The target is the head-tail adaptor protein from Aquisalinus.

Target sequence: MIGTLTEQVTLLTRQRTPDGGGGAAVTWEEGDTLPAQTESLSSRRDTTGERDIGLLRLRVTLRHRADIGHDTRLSHDGRTFRITSIQRTGEGREWLQLDCEEVCR

Starting binder sequence: SRRREVRRLVLRAMKKLGFSKKALERLGIDEQAAIYRVIDYFEENGIPASEALIKEAARELYRELMAAQ

Every structure and outcome here is a computed prediction, and none has been measured.

The first trial makes three changes in helix 3 of the binder: R37V, D40N and E44P. The variant ranks far lower than the starting design, our baseline, and has no reliable pose on the target. In the baseline, D40 forms salt bridges with the target's R73 and R82, E44 pairs with R82, and R37 rests against that same arginine despite their like charges. Losing both acids could be costly, and proline may also disrupt the helix.

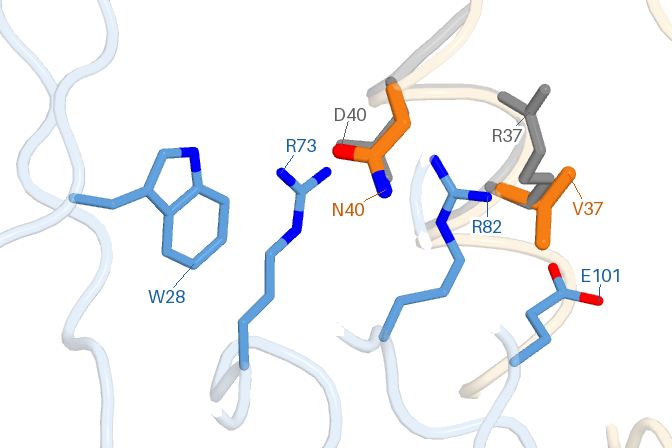
D40N and R37V are overlaid on the baseline pose near target R73, R82 and E101, with old side chains gray, new ones orange and target residues blue. Dashes in these pictures mark polar contacts in a single prediction; the description keeps to bonds found in a majority of the models.

Trial 2 combines D30N, E44Y and S50I, and ranks far lower, with no dependable placement. The binder's loop residue D30 normally hydrogen-bonds to target H70, lies against S85 and makes a backbone-to-backbone hydrogen bond with T84. S50 has no lasting contact. The likelier causes are the lost charges at 30 and 44, though the changes cannot be separated.

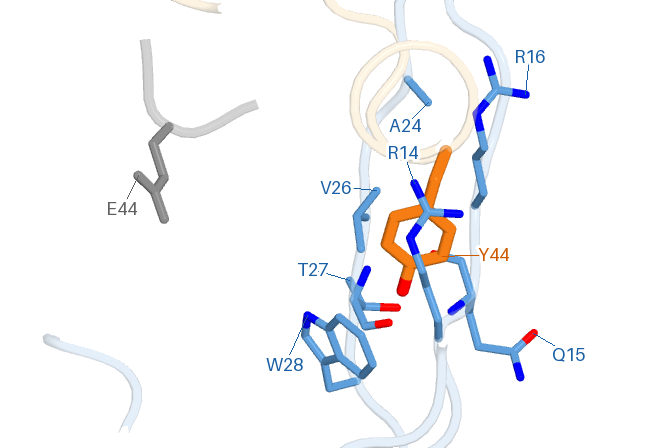
E44Y is overlaid on the baseline pose, with target R14, R16, V26 and W28.

Trial 3 makes a single change in the binder's loop, I29L, and it ranks lower. Both side chains sit against target T84, so the contacts don't explain the drop. Perhaps isoleucine, which branches closer to the backbone, shapes this loop more suitably.

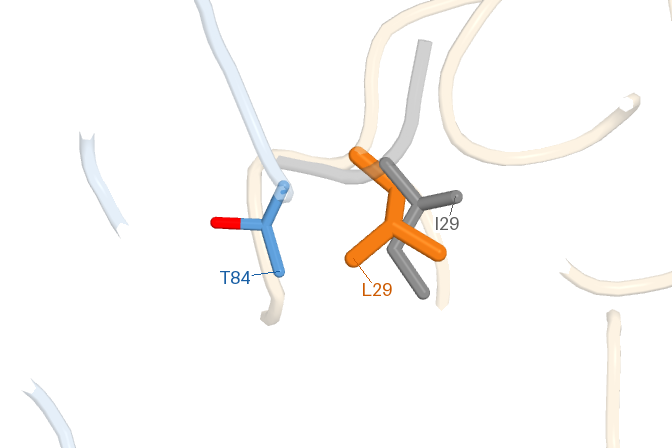
I29L is shown beside target T84.

In trial 4, D40N and E43M send the design far lower, and no convincing pose emerges. The binder's E43 ordinarily forms a salt bridge with target R14 and leans on V26. Methionine could cover the valine, but neither new residue carries a charge to pair with an arginine, which may explain the result.

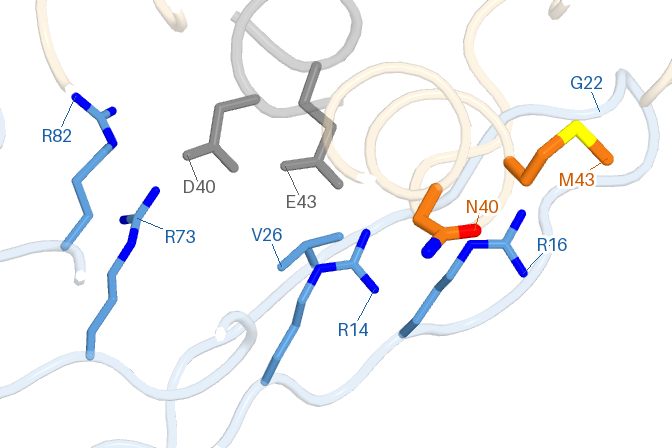
D40N and E43M are overlaid on the baseline pose, with target R14, V26, R73 and R82.

Trial 5 tries D30T and Q32T. The design ranks far lower and cannot be placed with confidence. Both original residues meet target H70, D30 from the loop and Q32 from helix 3. Threonine is uncharged and shorter than glutamine, so the pair may no longer hold that histidine as well.

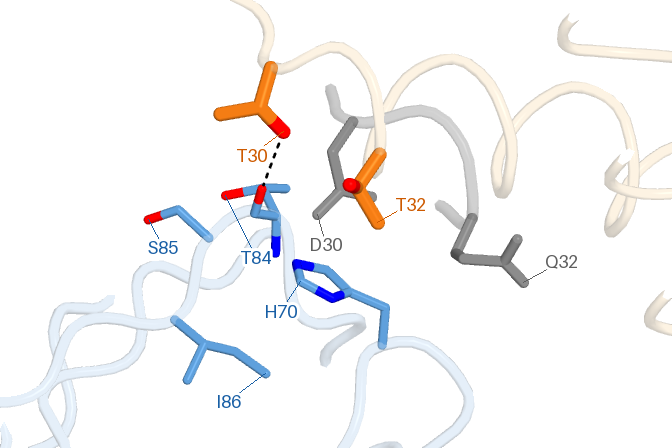
D30T and Q32T appear with target H70, T84, S85 and I86.

Trial 6 swaps acids for acids, with D40E, E44D and E51D, and ranks far lower. The binder's E40 still pairs with target R73 and R82, and D51, on helix 4, keeps the salt bridge to R16. The shorter D44, however, loses its hold on R82. That makes position 44 the natural suspect, and it suggests that reach matters as well as charge.

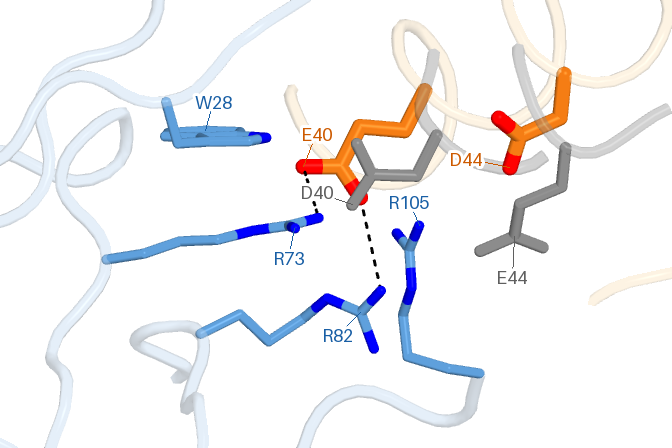
D40E and E44D appear with target R73 and R82.

With G28N, trial 7 ranks about level with the baseline. The binder's loop glycine only grazes target T84 and S85, whereas asparagine hydrogen-bonds to S85 and D99. New hydrogen bonds need not be a net gain, since polar groups must give up water to form them. The change is not kept.

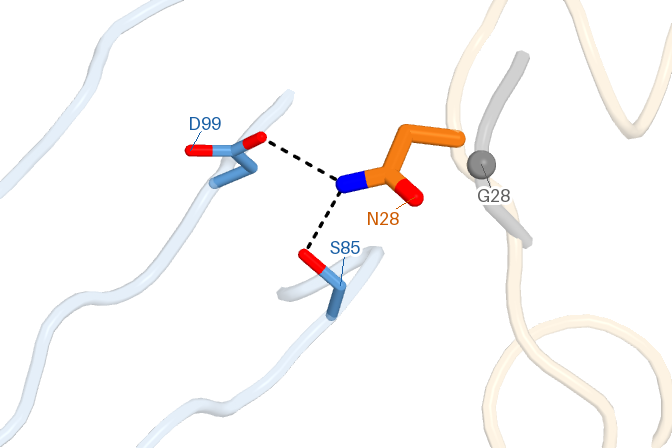
G28N is shown with target S85 and D99.

Trial 8 brings in Q32Y, E43S and P48W. It comes out far lower, without a trustworthy pose. Serine cannot replace the salt bridge from binder E43 to target R14, and tyrosine puts a bulky ring where Q32 meets H70. P48 has no regular contact, but replacing a loop proline could affect the binder's own shape.

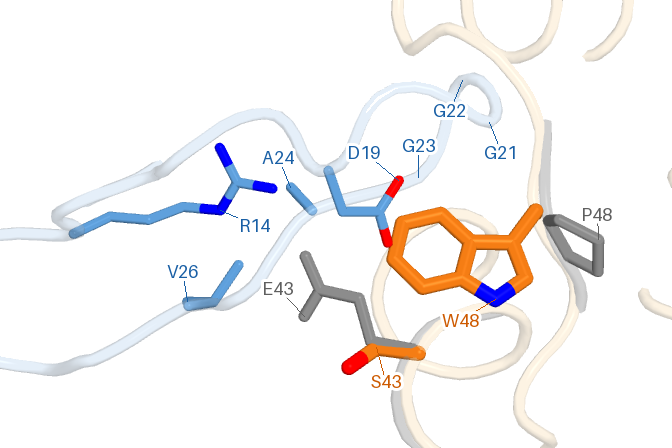
E43S and P48W are overlaid on the baseline pose, with target R14, A24 and V26.

Q32S, E43W and E51W make up trial 9, which also ranks far lower and yields no reliable pose. The two tryptophans remove the acids that pair with target R14 and R16, while serine shortens the side chain facing H70. In this combination, at least, large aromatic rings seem a poor substitute for charge.

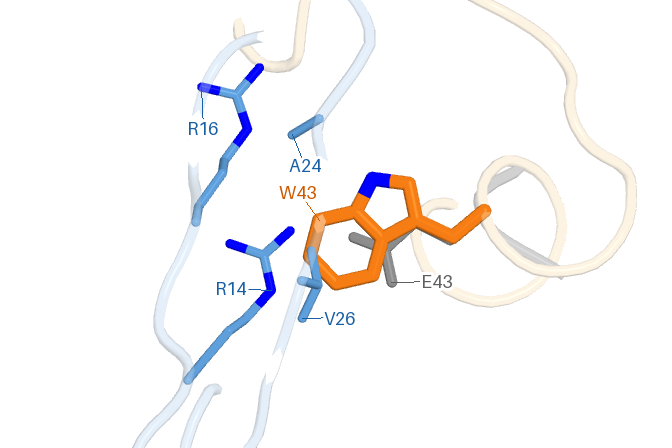
E43W is overlaid on the baseline pose, with target R14, R16 and V26.

Trial 10 joins Q32N, A33E and E51S, and the design lands far lower, its placement uncertain. The binder's small A33 sits against target T84, where glutamate may not fit. The variant also shortens the side chain at H70 and gives up the salt bridge to R16, so several explanations remain open.

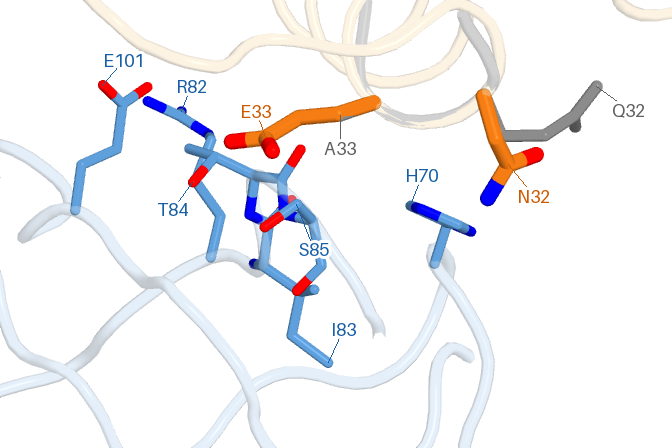
A33E and Q32N are overlaid on the baseline pose, with target H70, R82 and T84.

Trial 11 changes only Q32E, and it ranks higher. Glutamate rests against target H70 just as glutamine does, offering nearly the same shape with a negative charge. Elsewhere, the binder's L17 gains a backbone hydrogen bond to target T47, and A23 settles against that threonine. The extra charge plausibly suits this arginine-rich surface, although no new salt bridge appears. Q32E enters the baseline.

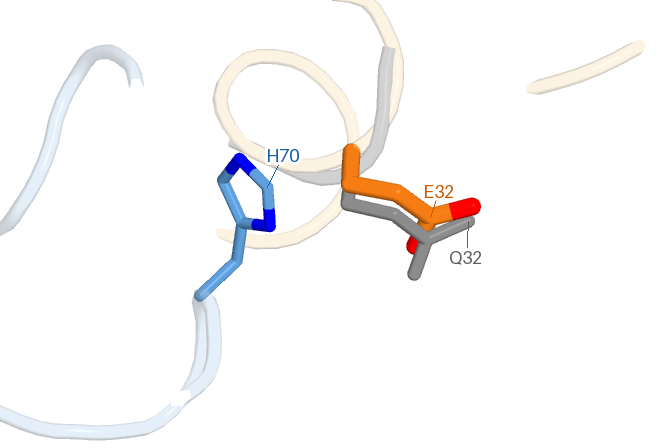
Q32E is shown beside target H70.

Trial 12 pairs G28N with D30E and ranks higher than this new baseline. The binder's N28 again hydrogen-bonds to target S85 and D99. The longer E30 keeps the hydrogen bond to H70 and the backbone pairing with T84, and adds hydrogen bonds to S85 and the backbone of I86. The contacts with T47 disappear.

G28N alone made little difference on the earlier baseline, so the gain may come from E30 or from the residues working together along this target strand. Both changes are carried forward.

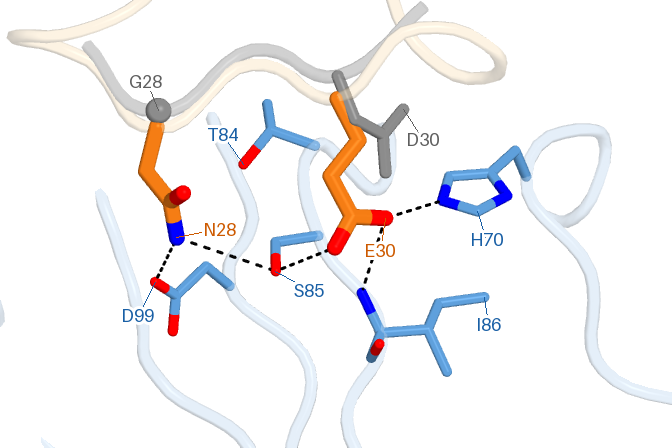
D30E and G28N appear with target H70, T84, S85, I86 and D99.

In trial 13, L27Y, A33G and Y36W lift the design higher. By now the binder's L27, on helix 2, lies against target R44. Tyrosine covers both R44 and R57 and makes a backbone hydrogen bond with R57. On helix 3, W36 keeps the contacts of Y36 with H70 and D71 and extends to R14, while G33 only brushes the surface around T84.

Other binder residues adjust too. L17 meets target T48, N28 gains a backbone hydrogen bond to T84, and E30 rests on H70 but loses its hydrogen bond to S85. Flat rings often lie well against arginines, which may account for the gain, but no change is tested alone. All three join the baseline.

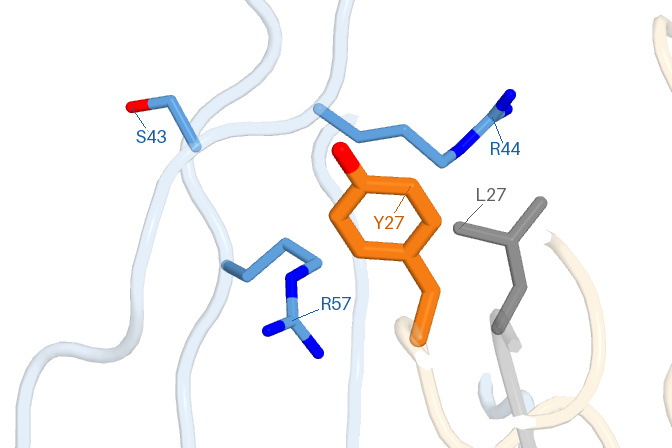
L27Y is shown with target S43, R44 and R57.

Trial 14 introduces Y27I and E43L, ranks far lower, and shifts the pose. Isoleucine loses the tyrosine's contacts with target R44 and R57. Leucine loses those of E43, which in this baseline pairs with both R14 and R16 and touches V26. The binder's D40 also loses a salt bridge it now has with R14, and the L17 contact and the N28 backbone bond go too. Releasing two separate anchors seems to unsettle the wider interface.

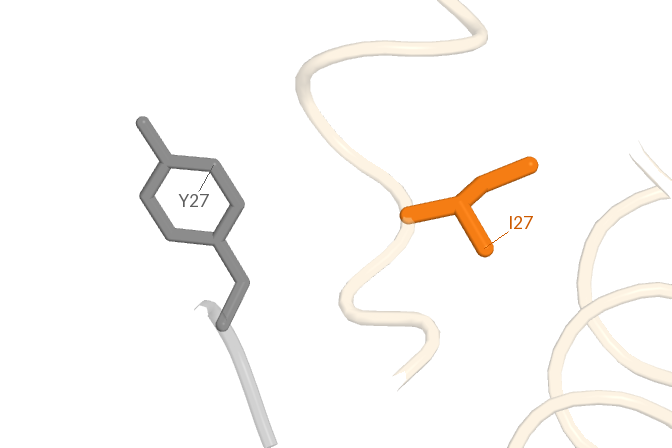
Y27I is shown with the baseline binder overlaid on the new pose, and no target residue is near enough to draw.

D40Q and E51N, in trial 15, rank far lower. The binder's Q40 keeps only a hydrogen bond to target R73, where aspartate pairs with R14, R73 and R82. N51 scarcely reaches R16. E43 also loses R16 and V26, and L17 leaves T48. Neutral amides can hydrogen-bond, but they appear unable to stand in for this pair of acids.

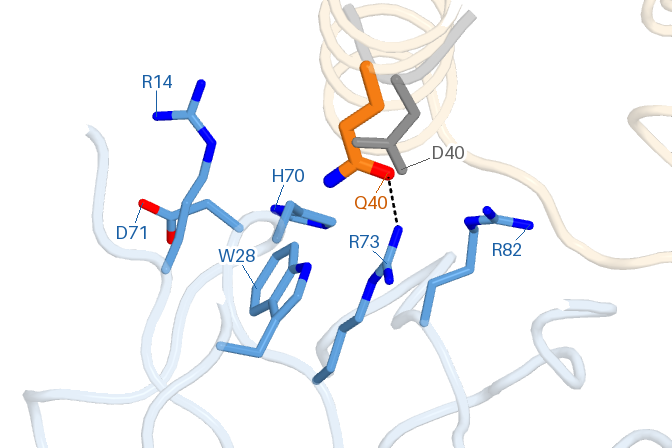
D40Q appears with target R14, R73 and R82.

Trial 16 tests Y27F with N28G, and the result ranks far lower. Phenylalanine still lies against target R44 and R57, but the backbone hydrogen bond to R57 is gone. Glycine gives up the bonds to T84, S85 and D99, and binder L17 loses T48. Asparagine at 28 may matter more here than it did in trial 7, or the tyrosine hydroxyl may contribute, and this trial cannot tell us which.

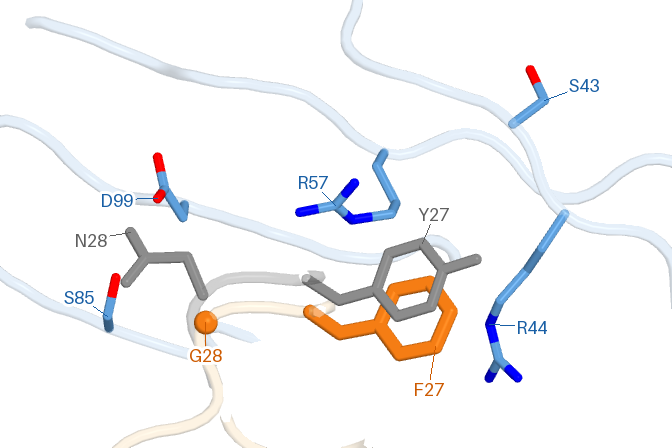
Y27F and N28G appear with target R44, R57, S85 and D99.

Trial 17 applies E32P, D40L and E43A. It ranks far lower, and no credible pose is found. Helix 3 loses the acid beside target H70 and the two that engage R14, R16, R73 and R82. That loss of charge is a likely cause, and proline may also alter the helix.

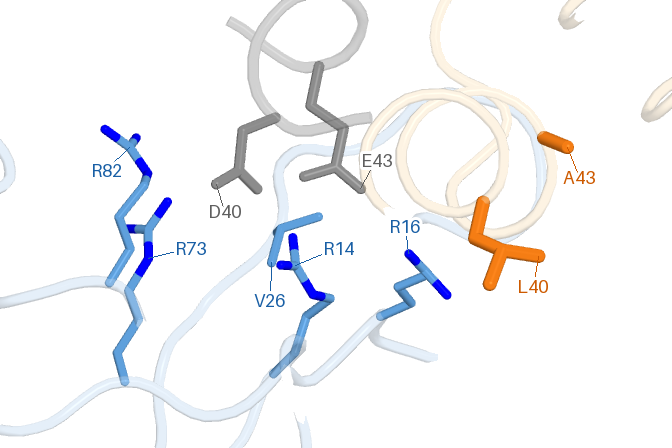
E43A and D40L are overlaid on the baseline pose, with target R14, R16, R73 and R82.

The best design is therefore the one from trial 13, carrying L27Y, G28N, D30E, Q32E, A33G and Y36W. It ranks far higher than the start, and its interface is predicted with confidence.

Final binder sequence: SRRREVRRLVLRAMKKLGFSKKALERYNIEEEGAIWRVIDYFEENGIPASEALIKEAARELYRELMAAQ

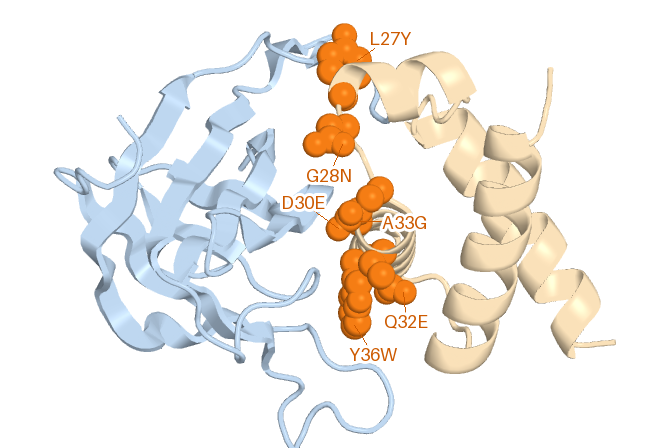
The final complex has the target in pale blue and the binder in pale orange, with side chains that differ from the start as orange spheres.

So what does this target want? The predictions favor acids facing its arginines: binder D40 for R14, R73 and R82, E43 for R14 and R16, E44 for R82, and E51 for R16. The binder's R37 pairs with target E101, although it also sits close to the like charges of R44 and R82.

Along the target strand from T84 to I86, the predictions favor a hydrogen-bonding loop, with asparagine at binder position 28 and glutamate at 30, and isoleucine rather than leucine between them. Beside target H70, glutamate at 32 is preferred to glutamine. Tyrosine at 27 and tryptophan at 36 lay rings against target arginines, with a tiny residue at 33, though these three are supported only as a set.

The predictions argue against neutralizing the acids at 40, 43, 44 and 51, shortening E44, putting proline into helix 3, or stripping back Y27 and N28. Those warnings all come from combined changes, so the overall pattern is firmer than the case for any one position.